Side-chain changes in a minibinder against an Aha1-like domain

The surface covered by the binder combined a helical face, hydrophobic side chains from neighbouring strands and several loops, with acidic residues among them. It belonged to an Activator of Hsp90 ATPase homologue 1/2-like C-terminal domain-containing protein from Actinomycetes. All structures and effects on binding were computational predictions, and none was measured.

Target sequence: MTGVTQTGIEIDRTTSAQPEAVFAALSEPESFASWFGGADVDVPSERLAFEAVEGDSWRATMVLPDGNTIDWRGTFVRVDPPSRFDLTLTDMPGADAPEVLVTFSVFPADGGAALRMTQDTPDFPHEQKAATLEGWQLFLDEVLRIAESDG

Starting binder: SEEEKKEIEEKAKEYEKIISEFLKIAVKFKGPELIYLVLHYARQVRELEKMDEEEAKKAMKEIDKKLEELEKTIEALEQ

Backbone model:
């Protein structure tokens, strides 16, 4: 069920794309750069380290329309193609910086797939969770567009 | 009408100022999804000029609502 939860947010989606295509759209570096960036943000490949191996770290740079940049990083917590892709993310430097857990579960459904996304942010106020939910809906629109276009 | 086109253009400029301020704060405090959300509404403001007047008025009503919601989120972040 899509909505704000006690621990953060949860989003459920369905798609005509196969589970493997959904997983690839989430996890492959070029696809990630496309949906994490969207139309107005560049995620340059030369500053992207996003090889989905469980236990490895990742990093990416957003270049905003005004030229400012944000450096994102995290860890791949679980990589189980095609059904599960969990990672953390933060923009804060340092090994001890708090990181947000994001999970993706992909299931076969009705000739295509069902996707469940969660983000674990129990300390966010309700308004922040609601904005996070709306923002992730837009990211997932792009993920599914990529998965359904077969690349 | 020409008068309605000028009103839409003036409102779009107002929205651009508000969104620019929200983007600065979203960059400072929060995650990539919030940045994307703010940029999504920036894109919708740019699309107002391509809409007929009825579509633009509907979009501006929705943009007004969403900017109020974003303001509450931003205020919660800045405390």
């Amino acid at each position: 069920m899509t909505g704000v939860t006690q621990t953060g947010i949860e989003i459920d989606r369905t798609t005509s794309a196969q589970p493997e295509a959904v997983f690839a759209a989430l996890s492959e570096p070029e696809s990630f750069a496309s949906w994490f960036g969207g139309a107005d943000v560049d995620v340059p490949s030369e500053r992207l380290a996003f090889e989905a191996v469980e236990g490895d770290s990742w990093r990416a740079t957003m270049v905003l329309p005004d030229g400012n940049t944000i450096d994102w990083r995290g860890t791949f917590v679980r990589v189980d193609p095609p059904s599960r892709f969990d990672l953390t993310l933060t923009d804060m430097p340092g090994a001890d910086a708090p990181e947000v857990l994001v999970t993706f579960s992909v299931f076969p459904a009705d000739g295509g797939a069902a996707l469940r996304m969660t983000q674990d942010t129990p300390d966010f106020p309700h308004e922040q969770k609601a904005a996070t939910l709306e923002g992730w809906q837009l990211f997932l629109d792009e993920v599914l567009r990529i998965a359904e276009s077969d690349g | 009408s020409e008068e309605e086109k000028k009103e839409i253009e003036e409102k779009a400029k107002e929205y651009e100022k508000i969104i620019s301020e929200f983007l600065k704060i979203a960059v400072k405090f929060k995650g990539p999804e919030l940045i994307y959300l703010v940029l999504h509404y920036a894109r919708q403001v740019r699309e107002l000029e391509k809409m007929d007047e009825e579509e633009a008025k509907k979009a501006m009503k929705e943009i007004d609502k969403k900017l109020e919601e974003l303001e509450k989120t931003i205020e919660a972040l800045e405390q």

The 79-residue binder made most of its contacts through its second helix, with further contacts from the first and third. Each candidate was built from, and compared with, the best design so far.

The model suggested that R43L lowered affinity. Arg43, in the binder's second helix, had touched target Ala39 and formed a salt bridge with Asp40. Leucine cannot pair with a carboxylate, which may explain the loss, although the variant could not be placed reliably on the target.

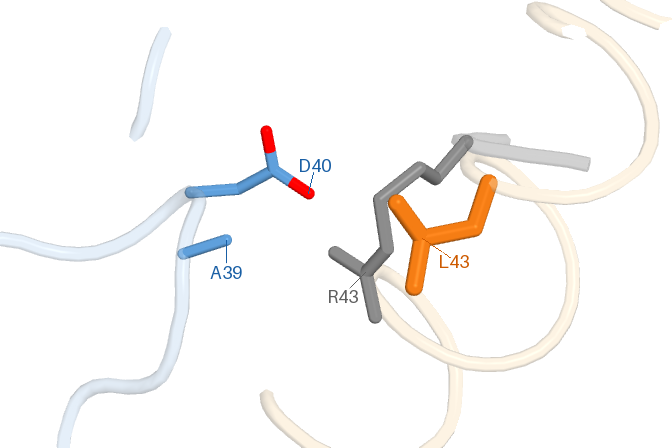
R43L laid onto the earlier pose near target Ala39 and Asp40, with the old side chain gray, the new one orange and target residues blue. Each close-up shows one of several predicted models, with close polar atoms joined by dashes; the text goes by what most predictions agree on, which may be fewer bonds.

Together, I35F and L39H left a weaker predicted binder. In the second helix, Ile35 had grazed target Leu64, Ile70 and Trp72, while Leu39 had rested against Asp40 and Pro65. The binding geometry became uncertain, and neither new ring could be singled out as the cause.

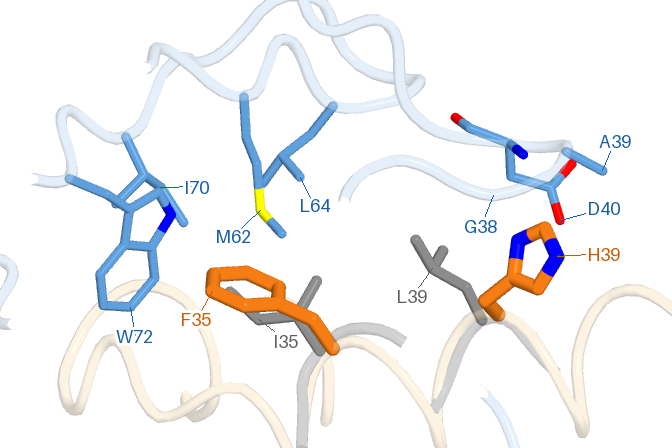
I35F and L39H laid onto the earlier pose near target Asp40, Leu64, Ile70 and Trp72.

The Y36R form was predicted to grip the target far more tightly and became the best design so far. Binder Tyr36 had lain against target Gly37, Gly38, Leu138 and Phe139. Arginine kept only the two hydrophobic contacts, and binder Ala76 reached target Pro125. Its flexible stem may cover this patch without crowding the glycines as a rigid ring might.

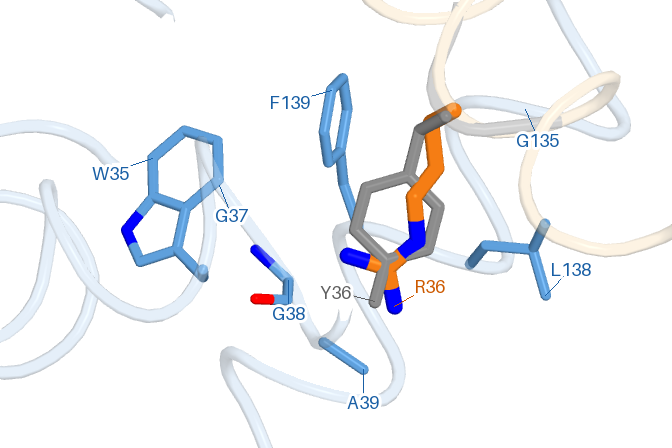
Y36R beside target Gly37, Gly38, Leu138 and Phe139.

The R36N variant, built from that design, was the weaker binder in the model. Asparagine still touched target Phe139 but lost Leu138, although binder Arg43 gained contact with Ala39. The short, polar side chain probably covered too little of the patch.

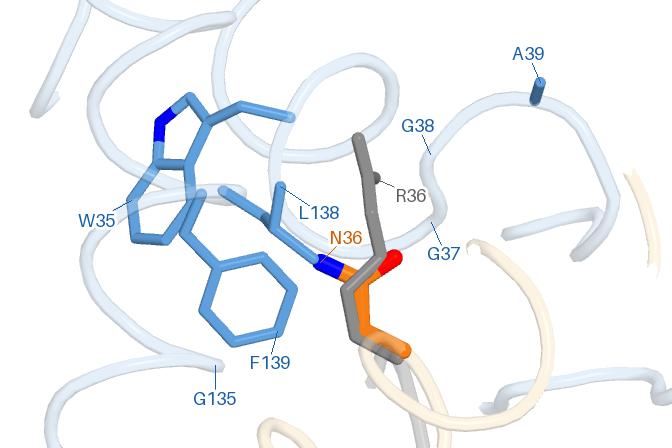
R36N beside target Leu138 and Phe139.

Against the best design so far, L37T was predicted to be much weaker. Binder Leu37 had lain on Ala131 and Glu134 of the target helix. Threonine kept Glu134 and hydrogen-bonded to the Gly135 backbone but lost Ala131, while binder Glu33 lost Phe139. The new bond apparently could not replace leucine's nonpolar contact.

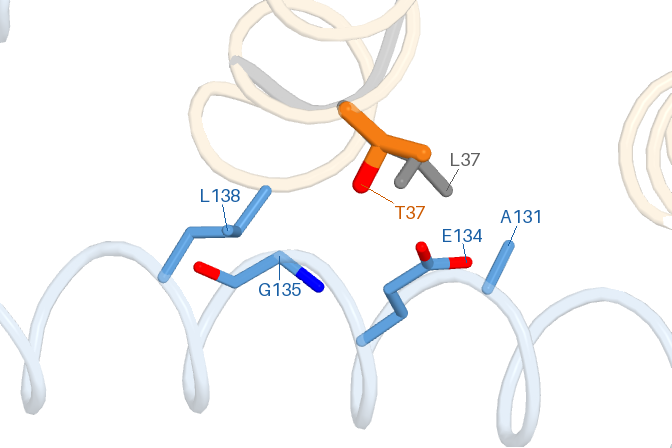
L37T beside target Ala131, Glu134 and Gly135.

The model suggested that E33M left affinity about where it was, and Glu33 was retained. Methionine touched the same target residues, Thr132, Gly135, Trp136 and Phe139, but gave up the hydrogen bond to Thr132. Binder Lys30 also lost its salt bridge with target Asp91. A better match to the aromatic surroundings may have offset these losses.

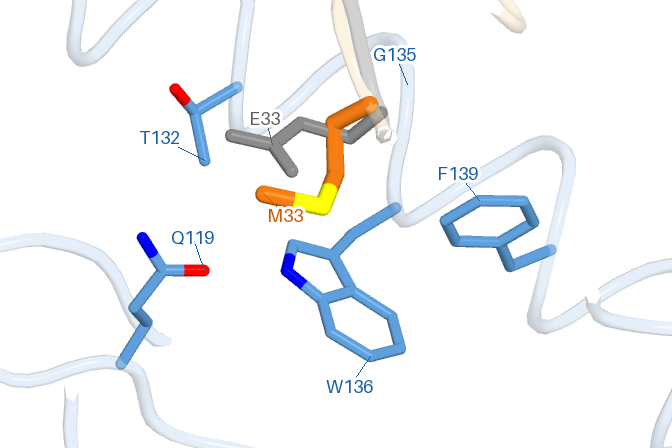
E33M beside target Thr132, Gly135, Trp136 and Phe139.

L39N left a much weaker predicted binder. Where binder Leu39 had sat against target Asp40 and Pro65, asparagine only skimmed those residues and Val41. A polar amide was probably a poor substitute for leucine against the proline ring.

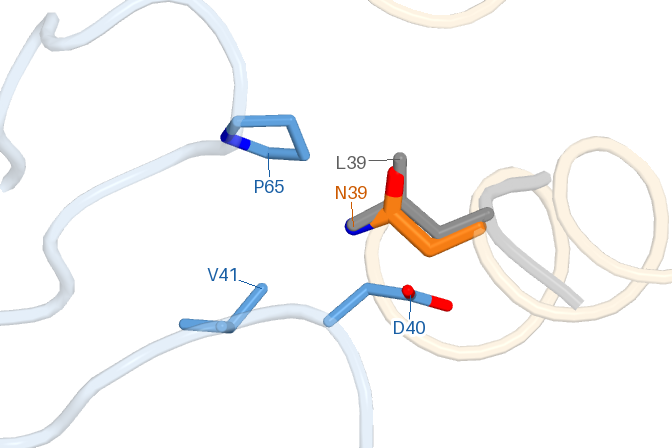
L39N beside target Asp40, Val41 and Pro65.

The form carrying K30N and P32Y was predicted to grip far less tightly. Lys30, in the binder loop before the second helix, had paired with target Asp91, and Pro32 had nestled against Phe36, Trp72 and Leu89. No dependable pose emerged, so the lost charge, the added bulk or both could have been responsible.

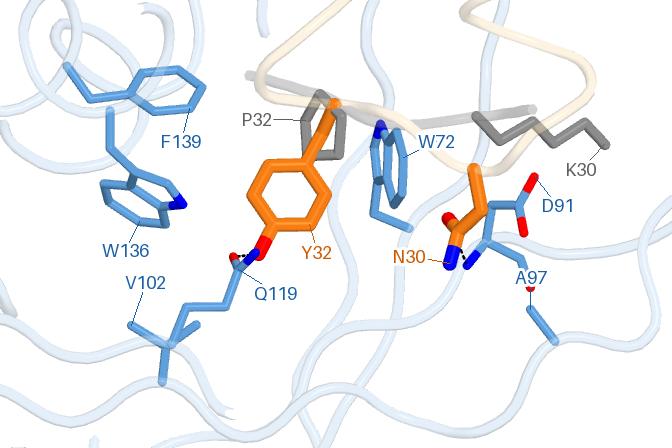
K30N and P32Y near target Trp72, Asp91, Trp136 and Phe139.

The L37F variant was modelled as much the weaker binder. Phenylalanine touched target Ala131 and Glu134 just as leucine had, but binder Tyr41 lost its hydrogen bond to Glu134. The ring may have fitted poorly against the helix, though the contacts hardly explained so large a drop.

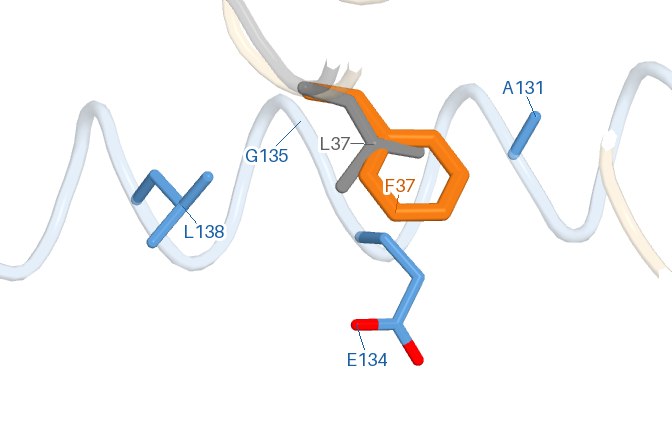
L37F beside target Ala131 and Glu134.

The candidate combining E33G and E69D was predicted to be the stronger binder, and both changes were carried forward. Glycine gave up the hydrogen bond to target Thr132 and only brushed the helix. In the binder's third helix, Glu69 had sat near the like-charged target Glu134, whereas the shorter aspartate made no lasting contact. Binder Arg36 gained target Gly135, while Leu39, Tyr41 and Ala76 lost their respective contacts with target Asp40, Glu134 and Pro125. A closer approach of the helices or reduced repulsion may have helped, but the two changes were not separated.

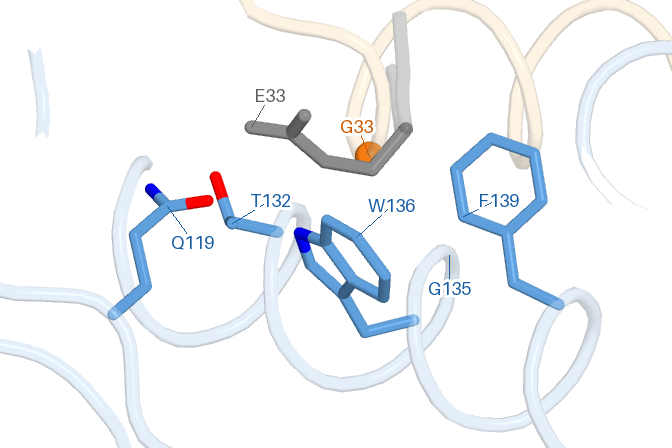
E33G beside target Thr132, Gly135, Trp136 and Phe139.

The model suggested that H40F left affinity essentially unchanged, and it was not adopted. Either ring at binder position 40 lay against target Leu138, and binder Arg43 picked up Ala39. Extra hydrophobicity seemed to add little here.

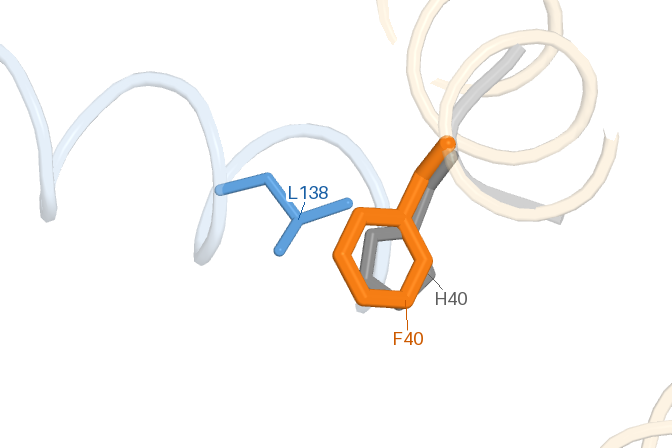
H40F beside target Leu138.

I35Q left a binder predicted to be weaker. Binder Ile35 had made only glancing contact with target Ile70 and Trp72. Glutamine leaned on Trp72 and hydrogen-bonded to Asp91, while binder Pro32 and Leu77 gained target Trp136 and Pro125, respectively. These gains did not explain the outcome, though partly burying an amide may have been costly.

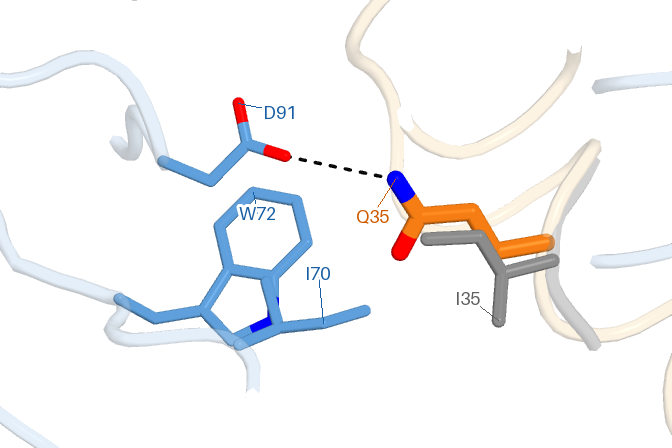
I35Q beside target Ile70, Trp72 and Asp91.

The L37Y form gripped less tightly in the prediction. Tyrosine kept the contacts with target Ala131 and Glu134, and binder Arg43 gained Ala39, so no lost contact accounted for the decline. Together with the threonine and phenylalanine results, this suggested that leucine's size and shape suited the site.

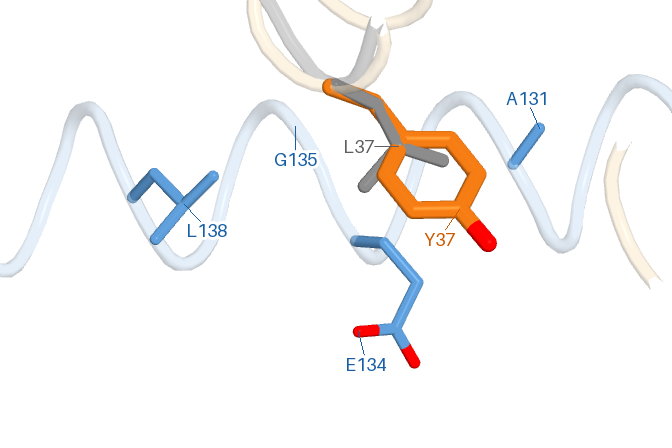
L37Y beside target Ala131 and Glu134.

The G31D variant was the stronger binder in the model and became the best design so far. Gly31, in the binder loop, had only grazed target Trp72. Aspartate touched Phe124 and hydrogen-bonded to Gln128 and Thr132, probably anchoring the loop to the target helix. Binder Ala76 regained target Pro125, while binder Lys66 lost its salt bridge with Glu134.

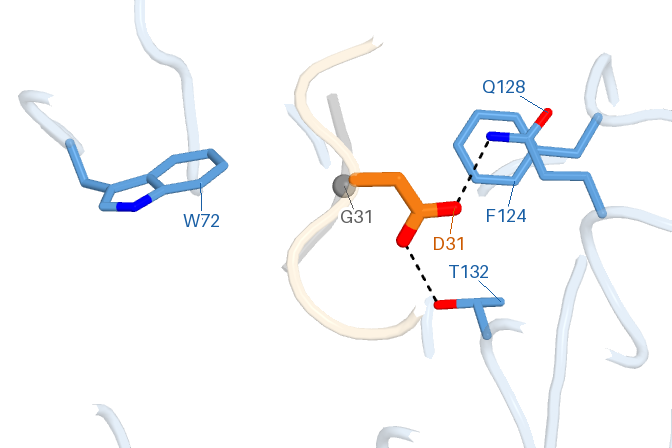
G31D beside target Trp72, Phe124, Gln128 and Thr132.

Compared with that design, P32L was predicted to be about equally good, and proline stayed. Binder Pro32 had touched target Phe36, Trp72 and Phe139, and leucine added Met62, Leu89 and Trp136. Fuller packing may have been balanced by losing proline's rigidity at the start of the helix.

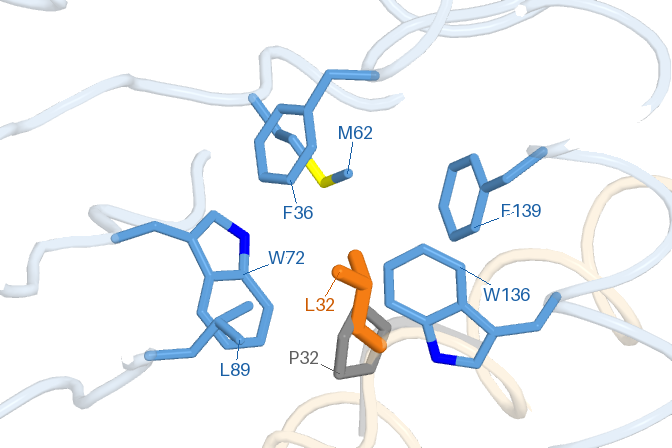
P32L among target Phe36, Met62, Trp72, Leu89, Trp136 and Phe139.

The model suggested that R46V made little difference to affinity, and it was not kept. Binder Arg46 had formed a salt bridge with target Asp40, whereas valine had no persistent partner. Binder Lys66 recovered its bridge to target Glu134. This may have compensated, or Arg43 may have sufficed for Asp40.

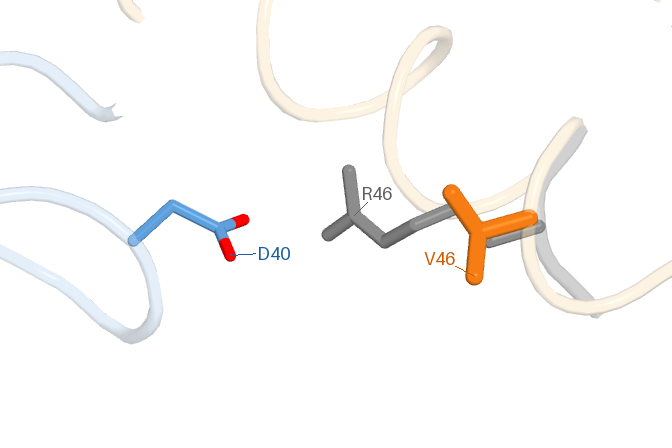
R46V near target Asp40.

R36K and T73I together left a weaker predicted binder. Lysine kept arginine's contacts with target Gly135, Leu138 and Phe139 and added a hydrogen bond to the Gly37 backbone. In the binder's third helix, isoleucine still touched target Glu127 and Gln128 but lacked the hydroxyl that had bonded to the Glu127 backbone. Binder Ala76 also lost Glu127. The missing bond was a plausible cause, but neither change was tested alone.

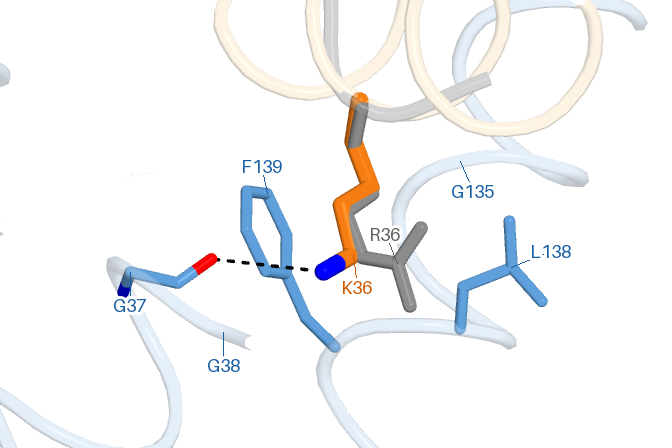
R36K beside target Gly37, Gly135, Leu138 and Phe139.

The G33M form was predicted to grip far less tightly. Methionine filled in against target Thr132, Gly135, Trp136 and Phe139, which glycine had only brushed, and binder Arg36 and Leu39 gained the target Trp35 backbone and Asp40, respectively. However, binder Asp31 lost Phe124 and its bond to Thr132, and binder Val27 lost Ile70. Methionine had matched glutamate here earlier, so its bulk probably mattered because it now disturbed the Asp31 anchor.

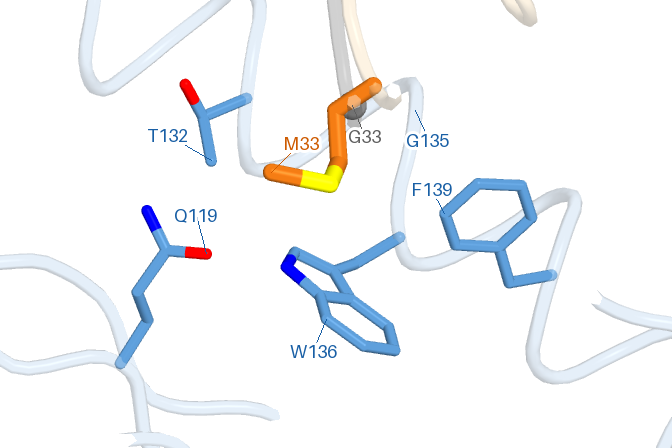
G33M beside target Thr132, Gly135, Trp136 and Phe139.

The best design overall carried G31D, E33G, Y36R and E69D. It had a confidently modelled interface and was predicted to bind far better than the starting binder.

Final binder: SEEEKKEIEEKAKEYEKIISEFLKIAVKFKDPGLIRLVLHYARQVRELEKMDEEEAKKAMKEIDKKLEDLEKTIEALEQ

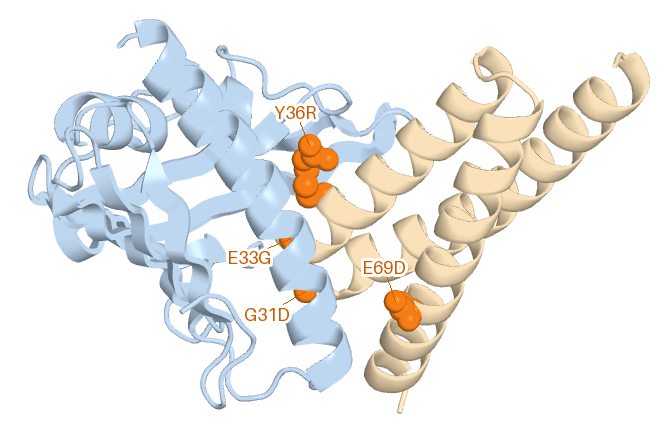
The final complex, with the target pale blue, the binder pale orange and side chains that differ from the start as orange spheres.

For this target, the predictions favored a binder with aspartate at position 31 bonding to target Gln128 and Thr132, accompanied by glycine at 33. They favored proline or leucine at 32 against the target's aromatic cluster, arginine at 36 across target Leu138 and Phe139, and leucines at 37 and 39 against target Ala131 and Pro65, respectively. Binder Arg43 was best kept opposite target Asp40, whereas positions 40 and 46 tolerated the substitutions tried. Support for binder Lys30, Asp69 and Thr73 came only from paired changes. The predictions disfavored a bulky residue at 33 alongside Asp31, tyrosine or asparagine at 36, threonine or aromatic rings at 37, and polar amides at 35 or 39.